# A Nanobody Against Uracil-DNA Glycosylase, One Position at a Time

Our target today is uracil-DNA glycosylase from a Chlorobiota bacterium, an enzyme family that removes uracil from DNA. The chain shown may be only one domain of it. The binder is a nanobody of 113 residues, and numbering simply runs along each chain.

Target sequence: MTGDNLNYCPKHKTCPLFQGEMLASKKAQEIYMRIYCTAGEKGRNRCKRFMLVKAGYSSPDDLMPNDERTLEQIIKEL

Starting nanobody: EVQLVESGGGVVQPGGSLRLSCVASRIDLEYTIVAWYRQTPGNQRDWLATIVADDYPEYADSVKGRFTVSRDNAKNTVYLQMNSLRPEDTALYYCRDHLYNYWGQGTLVTVSS

Predicted complex (target, then binder):
Amino acid sequence: MTGDNLNYCPKHKTCPLFQGEMLASKKAQEIYMRIYCTAGEKGRNRCKRFMLVKAGYSSPDDLMPNDERTLEQIIKEL
Amino acid sequence: EVQLVESGGGVVQPGGSLRLSCVASRIDLEYTIVAWYRQTPGNQRDWLATIVADDYPEYADSVKGRFTVSRDNAKNTVYLQMNSLRPEDTALYYCRDHLYNYWGQGTLVTVSS
């Protein structure tokens, strides 16, 4: 769906981070959403969760956007 | 333009303590993800600790129990308290902001007798 909300990650409806299911701190979730989930292509293209889904894998429910591993390392450890 | 400045590095004996500071301008550290890293010559930067909002800080296994990250919002400063320092903690220490992906210049910590 092109153009509906270009700032929102296209996977937002099913992403447990976006849906508030991964963090107890509401403020921390808002910060992650601002940096990654609602920051357009720039945000989502540096989100490890989104990068993994674009590569054809399911994102684990405990994988954070700022995971310090490379995408290749994450894939190896799935 | 965002600037991060680390300070507080120095020479300390094994078992000693240091507190590093990361002071920011043109970004409010309360509303971003701040992380500490260190680097030795010829190696990649190693992640150490992350602080975001009022969430519990996260630590790399190598420093858990010895290092503590904290934030003073009034001073726009993130601290790294380093206790029980070891010679392998000798490195250039950096802070990083995840919103704009800026790094500081680094502050050198040398643990040597």

The site is built mainly from target helix residues K27, A28, E30, I31, Y32, R34, I35, Y36, K42 and R46, with loop residues L23, S25, M64, N66 and E68 around them. So it mixes greasy surface with several positive charges.

In the starting model, the nanobody's CDR1 meets K27, R34, Y32 and I35. CDR2 covers S25, K27, A28, I31 and Y32, and CDR3 reaches I35 and R46. Framework residues Y37 and W47 meet E68.

Both the structures and the verdicts here are computed; nothing has been measured, and real binding remains unknown. Each round changes the parent, meaning the best design so far.

## Round 1: R to L at position 96

R96 sits in CDR3, where it makes only slight contact with target E68. The replacement swaps a positive side chain for a greasy one.

It ranks far worse than the parent, which stays. The model gives no trustworthy placement, so there are no new contacts to read. Losing a positive charge near E68 may contribute, but so slight a contact doesn't explain so large a drop.

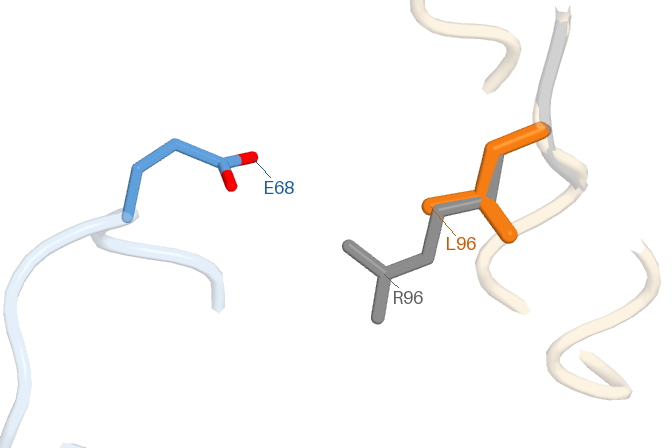
R96 (gray) and its replacement L96 (orange) on the binder, laid onto the parent's pose, with target residue E68 in blue. The close-ups each come from a single predicted structure, whose polar contacts are dashed; the text goes by what most predictions agree on, which may be fewer bonds.

## Round 2: E to R at position 30, L to F at position 99

Two replacements arrive together. In CDR1, E30 packs against target K27 and forms a salt bridge with it. In CDR3, L99 rests on I35, while its backbone hydrogen-bonds to R46.

The pair is predicted to impair binding severely, and the parent is kept. The complex can't be placed with confidence. R30 would bring a positive charge towards positive K27, a likely problem, but the round can't separate that from the bulkier F99.

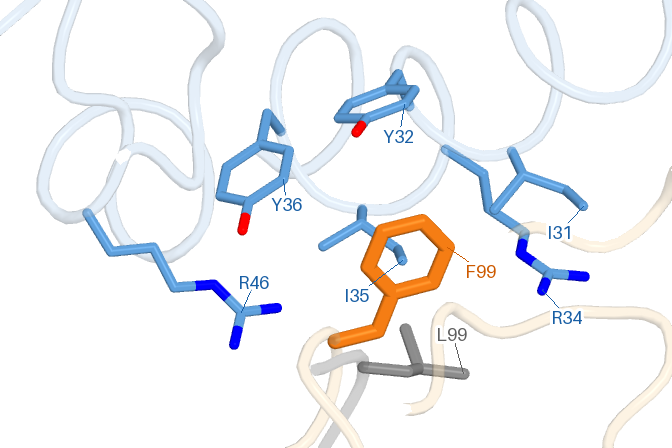
L to F at position 99, laid onto the parent's pose, with target residues I31, Y32, R34, I35, Y36 and R46.

## Round 3: T to G at position 32

T32, in CDR1, lies at the edge of contact with target I31, R34 and I35. Glycine takes the side chain away altogether.

This is computed to be strongly unfavorable against the parent, which carries on unchanged. No reliable pose comes back. Glycine also makes a backbone more flexible, so a loosened CDR1 is a reasonable inference; the few contacts lost seem too minor to account for the result.

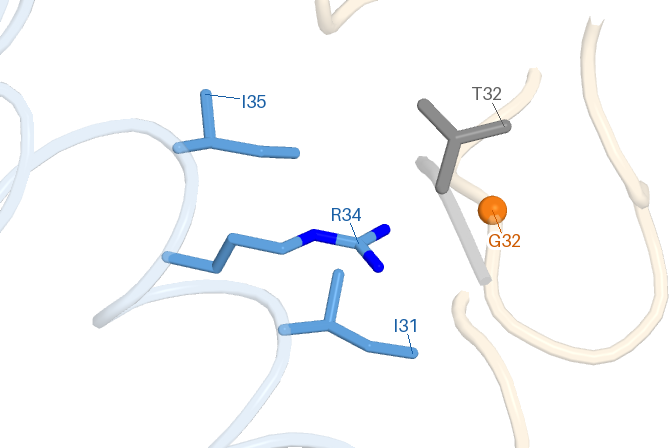
T to G at position 32, laid onto the parent's pose, with target residues I31, R34 and I35.

## Round 4: V to A at position 52, D to E at position 54

Both replacements are in CDR2. V52 packs against target A28, I31 and Y32, and D54 hydrogen-bonds to S25. One change trims a greasy side chain; the other lengthens an acid.

Together they rank far worse, so the parent stands. The binding arrangement is lost from the model. A smaller A52 would probably fill the greasy patch less well, though E54 may share the blame.

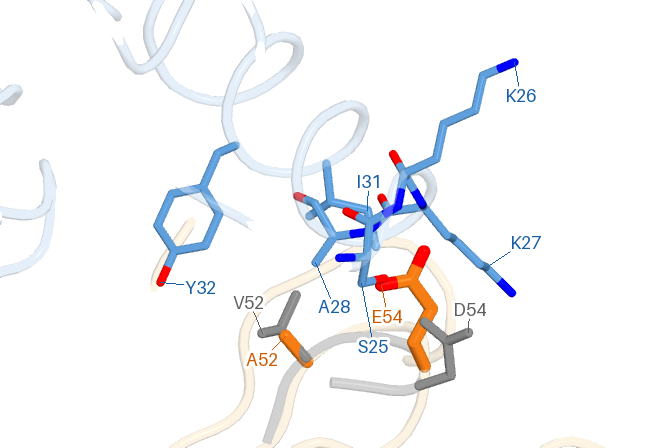
V to A at position 52 and D to E at position 54, laid onto the parent's pose, with target residues S25, K26, K27, A28, I31 and Y32.

## Round 5: L to A at position 99

Here position 99 changes alone. L99 still packs against target I35 and bonds through its backbone to R46. Alanine keeps the backbone but gives up most of the side chain.

Binding is predicted to suffer greatly, and the replacement is dropped. The model doesn't settle on a pose. The likely reason is lost greasy bulk against I35.

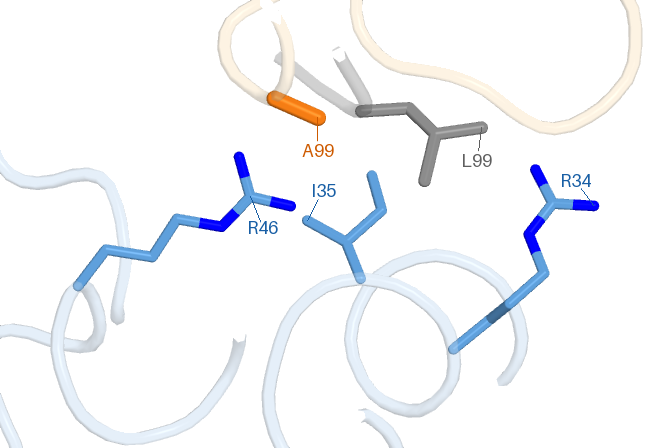
L to A at position 99, laid onto the parent's pose, with target residues R34, I35 and R46.

## Round 6: I to R at position 33

I33 is a CDR1 residue packed against target Y32 and I35. The replacement puts a long, charged side chain in its place.

It ranks far worse than the parent, which remains in use. The pose dissolves into uncertainty. A charge set against greasy I35 is probably costly.

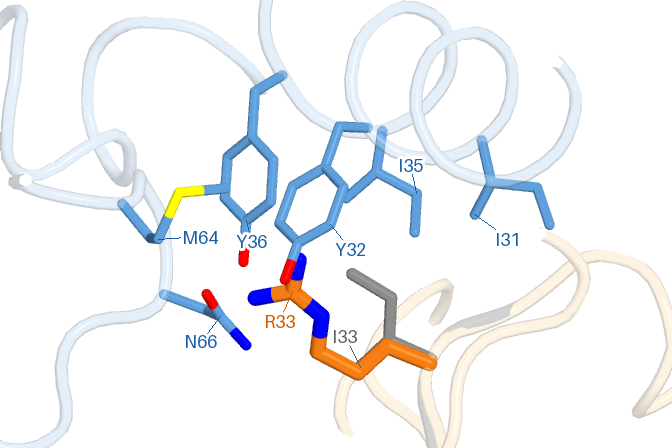
I to R at position 33, laid onto the parent's pose, with target residues I31, Y32, I35, Y36, M64 and N66.

## Round 7: H to V at position 98

H98, in CDR3, hydrogen-bonds to target R46 through its backbone. Valine has a backbone too, so on paper that bond could survive.

The computed effect is strongly unfavorable, and H98 stays in the parent. No dependable complex is modelled. Valine lacks the flat aromatic ring of histidine, which may matter here, but the listed contact alone doesn't explain the loss.

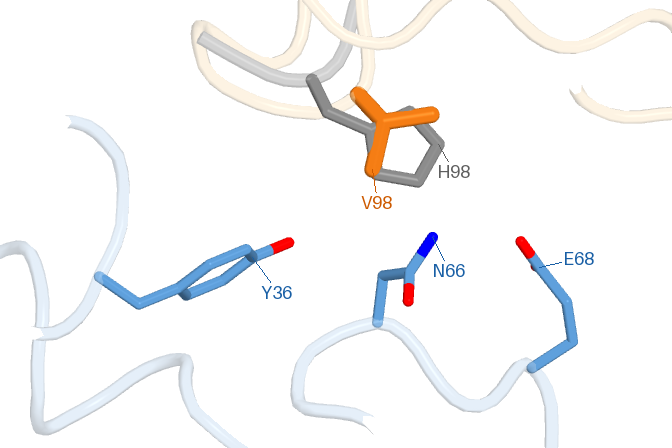
H to V at position 98, laid onto the parent's pose, with target residues Y36, N66 and E68.

## Round 8: N to E at position 101

N101 sits in CDR3 and only grazes target R46. The replacement turns a neutral side chain into a negative one.

It ranks better, and E101 joins the parent. E101 now forms a salt bridge with R46, and that pairing of opposite charges is the probable source of the gain.

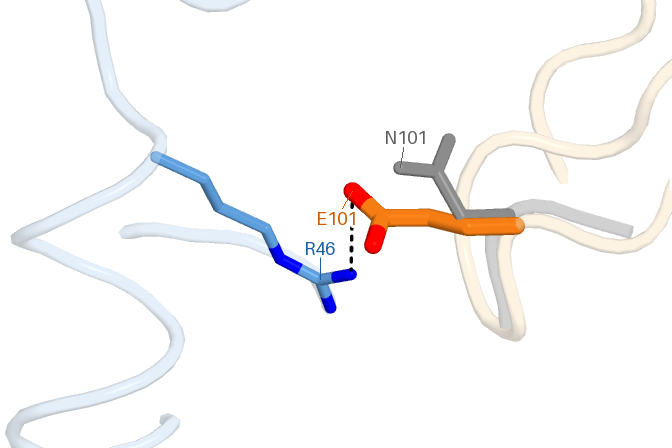
N to E at position 101, with target residue R46.

## Round 9: Y to Q at position 56

Y56 is in CDR2, packed against target S25. Glutamine is polar and has no ring.

The replacement is predicted to impair binding, and the parent keeps Y56. Q56 holds no lasting contact with the target. Binder R71 also moves out of its like-charged closeness to K27, yet that relief doesn't rescue the design. Loss of the tyrosine's broad surface is the likely cause.

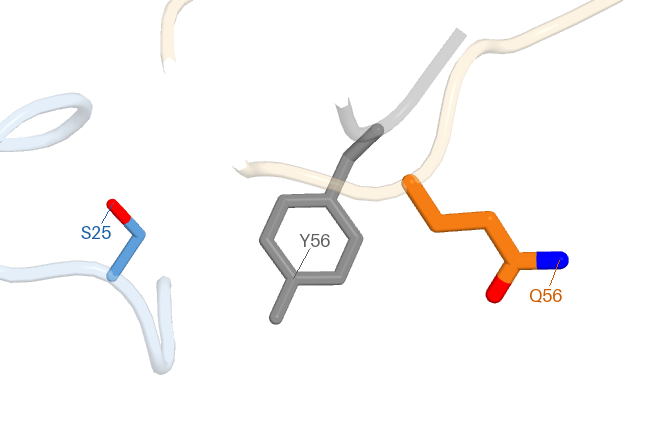
Y to Q at position 56, with target residue S25.

## Round 10: E to D at position 30

E30 packs against target K27 and bridges to it. Aspartate carries the same charge on a shorter side chain.

The design ranks about level with the parent, so E30 remains. D30 keeps both the packing and the salt bridge, while neighboring Y31 shifts its packing from K27 to R34. The preserved negative charge probably explains why so little changes.

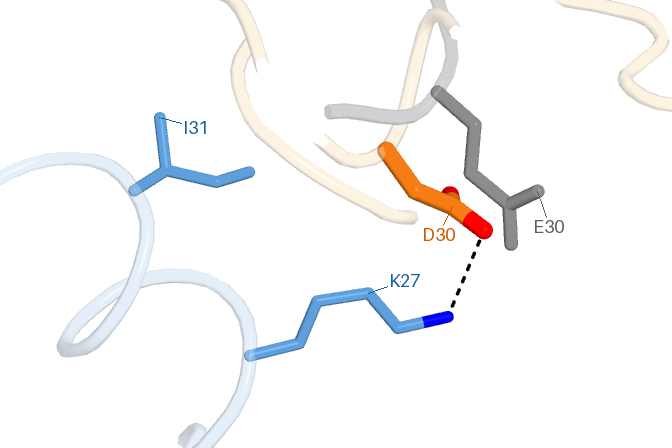
E to D at position 30, with target residues K27 and I31.

## Round 11: H to F at position 98

We return to position 98, whose backbone bonds to target R46. Phenylalanine is aromatic like histidine, but greasier.

This one is computed to be favorable, and F98 enters the parent. The backbone bond to R46 persists and the ring now packs against N66, while Y56 gives up its contact with S25. The added ring packing plausibly outweighs that loss.

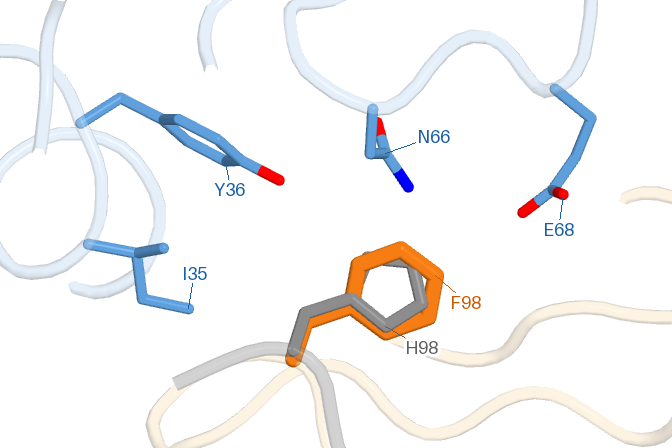
H to F at position 98, with target residues I35, Y36, N66 and E68.

## Round 12: Y to P at position 31

Y31, in CDR1, packs against target K27. Proline would remove the aromatic side chain and stiffen the backbone.

It ranks far worse, and the parent goes forward with Y31. The model yields no believable pose. Proline's rigidity may disturb the loop, on top of the lost ring.

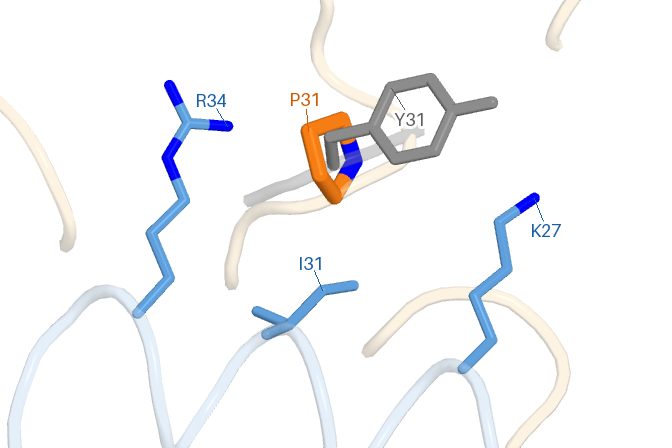
Y to P at position 31, laid onto the parent's pose, with target residues K27, I31 and R34.

## Round 13: E to D at position 30, T to N at position 32

The first replacement is familiar, now in a parent that carries F98 and E101. E30 again packs against and bridges to target K27. T32 brushes I31 and I35.

The pair is predicted to improve binding, and both become part of the parent. D30 keeps the salt bridge but not the packing, N32 touches the same residues as lightly as before, and Y31 gains a backbone hydrogen bond to R34. That bond may help, but the credit can't be divided between the two replacements.

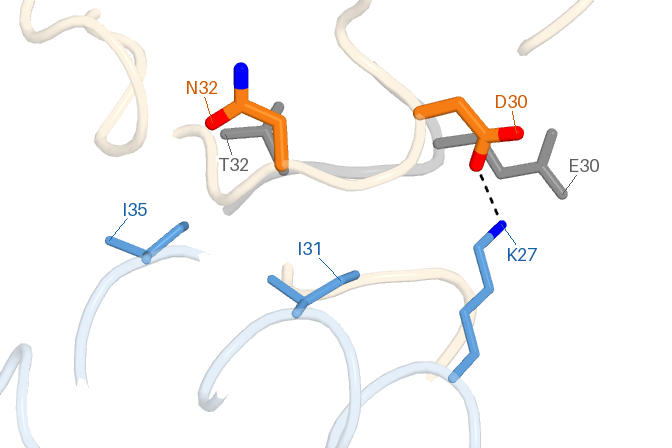
E to D at position 30 and T to N at position 32, with target residues K27, I31 and I35.

## Round 14: N to G at position 32

N32 has only marginal contact with target I31 and I35. Glycine again offers no side chain.

It ranks far worse, so N32 stays. Once more the pose can't be trusted. As with T32, the inference is that glycine leaves CDR1 too flexible, since the direct contacts are too thin to explain the fall.

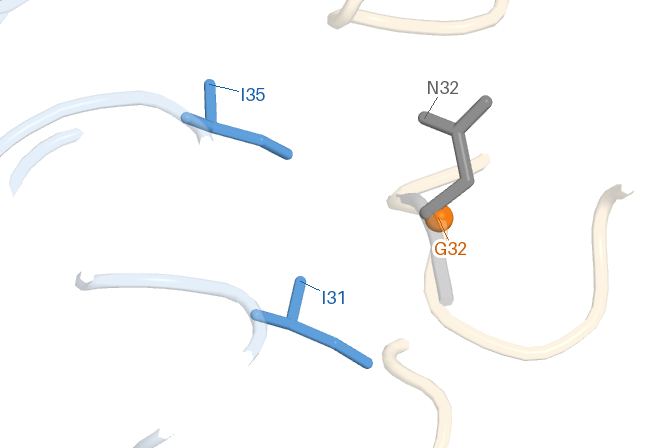
N to G at position 32, laid onto the parent's pose, with target residues I31 and I35.

## Round 15: P to I at position 57, E to N at position 58, E to D at position 101

Three replacements come at once. P57 and E58, in CDR2, have no lasting target contact. E101, in CDR3, packs against and bridges to target R46.

The trio ranks better and is carried forward whole. D101 keeps the salt bridge, and I57 and N58 still don't touch the target. Elsewhere Y56 gains packing on A28 and L99 loses its packing on R34. Contacts don't show which replacement deserves the credit.

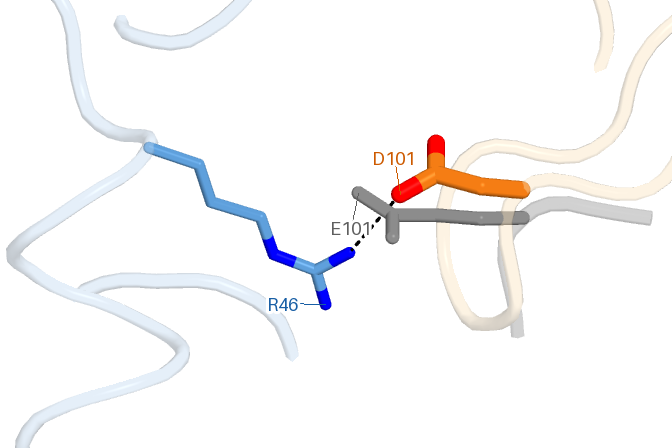
E to D at position 101, with target residue R46.

## Round 16: Y to F at position 56

Y56 now packs against target L23, A28 and Y32. Phenylalanine keeps the ring and drops the hydroxyl.

The result is a near tie with the parent, which retains Y56. F56 packs against the same three residues, suggesting that the ring does the work and the hydroxyl adds little.

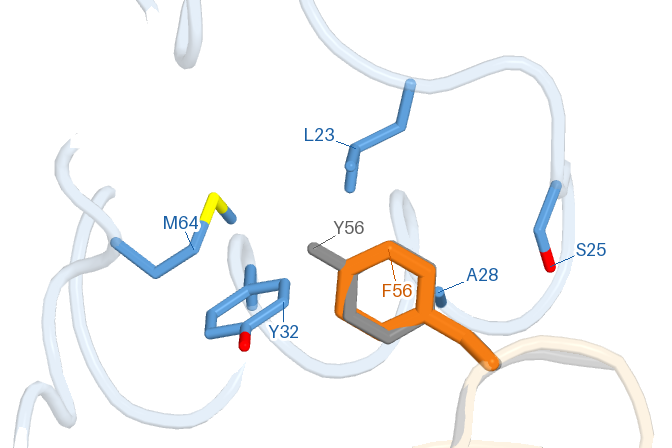
Y to F at position 56, with target residues L23, S25, A28, Y32 and M64.

## Round 17: Y to R at 31, F to M at 98, L to F at 99

In the parent, Y31 packs against target K27, I31 and R34, and its backbone bonds to R34. F98 packs against N66 and L99 against I35, each with a backbone bond to R46.

The combination is computed to be strongly unfavorable, and none of it is kept. R31 retains its backbone bond but brings its positive charge close to R34. M98 loses its bond to R46 and keeps only faint contacts, while F99 holds both of its own. Like charges and a missing ring are plausible causes, though they can't be separated here.

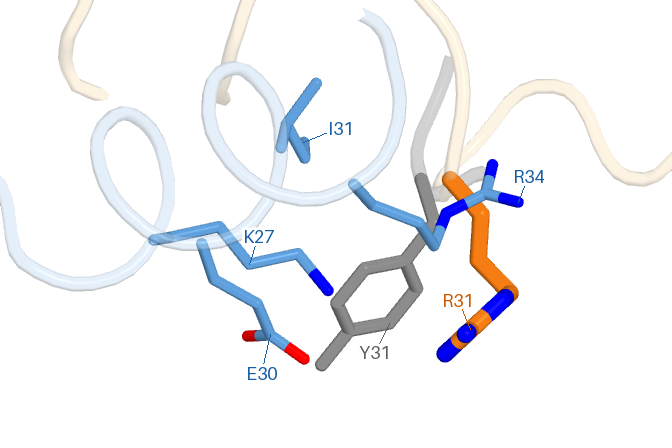
Y to R at position 31, with target residues K27, E30, I31 and R34.

## Round 18: D to L at position 30

D30 makes a salt bridge with target K27. Leucine is greasy and uncharged.

It ranks worse, and D30 stays in the parent. L30 finds no stable partner, and Y31 loses its packing on K27 as well. The missing negative charge is the likely reason.

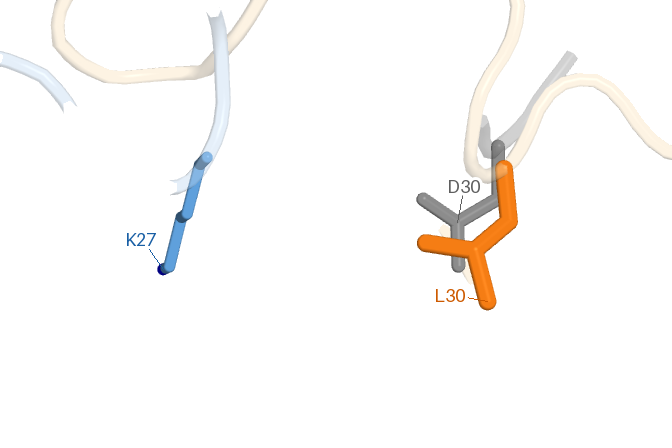
D to L at position 30, with target residue K27.

## Round 19: I to V at 33, L to A at 99, D to G at 101

I33 packs against target I31, Y32 and I35. L99 packs against I35 and bonds through its backbone to R46, and D101 bridges to R46.

Together the replacements rank far worse, and the parent is unchanged. V33 keeps only I35, and G101 merely skims R46. A99 retains both its contacts, and Y31 picks up packing on target E30. Less greasy bulk and a lost salt bridge fit the result, but their shares are unknown.

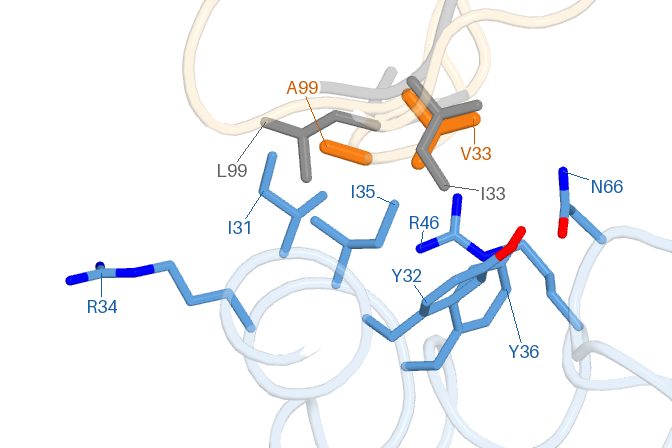
I to V at position 33 and L to A at position 99, with target residues I31, Y32, R34, I35, Y36, R46 and N66.

## The design we end with

The best design is the parent that came out of round 15. It differs from the start by D30, N32, I57, N58, F98 and D101, and it ranks far better, with a confidently predicted interface.

Final nanobody: EVQLVESGGGVVQPGGSLRLSCVASRIDLDYNIVAWYRQTPGNQRDWLATIVADDYINYADSVKGRFTVSRDNAKNTVYLQMNSLRPEDTALYYCRDFLYDYWGQGTLVTVSS

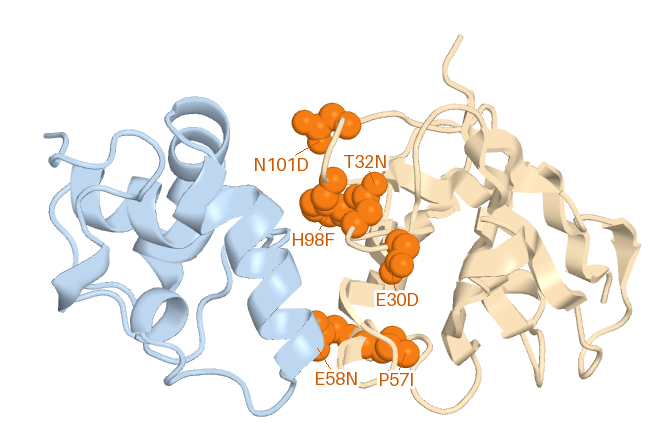
The whole final complex, with the target in pale blue, the binder in pale orange, and the side chains that differ from the start as orange spheres.

## What this target wants from a binder

The predictions favor a greasy center with negative charges at its edges. At the center, I33, V52 and L99 cover target A28, I31, Y32 and I35. Arginine at 33 and alanine at 99 each fail alone. The evidence against valine at 33, alanine at 52 and phenylalanine at 99 comes only from combinations, so it is weaker.

Around that center, a negative side chain at 30 suits K27: glutamate and aspartate rank alike when swapped alone, while leucine does worse. An acid at 101 suits R46. Glutamate improves on asparagine there, but whether aspartate is better still was never isolated.

Aromatic rings serve positions 56 and 98. At 56, tyrosine and phenylalanine are equivalent and glutamine is worse. At 98, phenylalanine beats histidine, and valine fails. Y31 is also best left alone, since proline ranks far worse there. In CDR2, an aspartate reaches S25, through D54 at the start and D55 at the end.

Some positions matter beyond their contacts. Glycine at 32 fails in two different parents, and leucine at 96 fails despite the slight contact it replaces. What to avoid, then, is positive charge facing K27 or R34, polar or shrunken side chains over the greasy center, and glycine or proline in CDR1.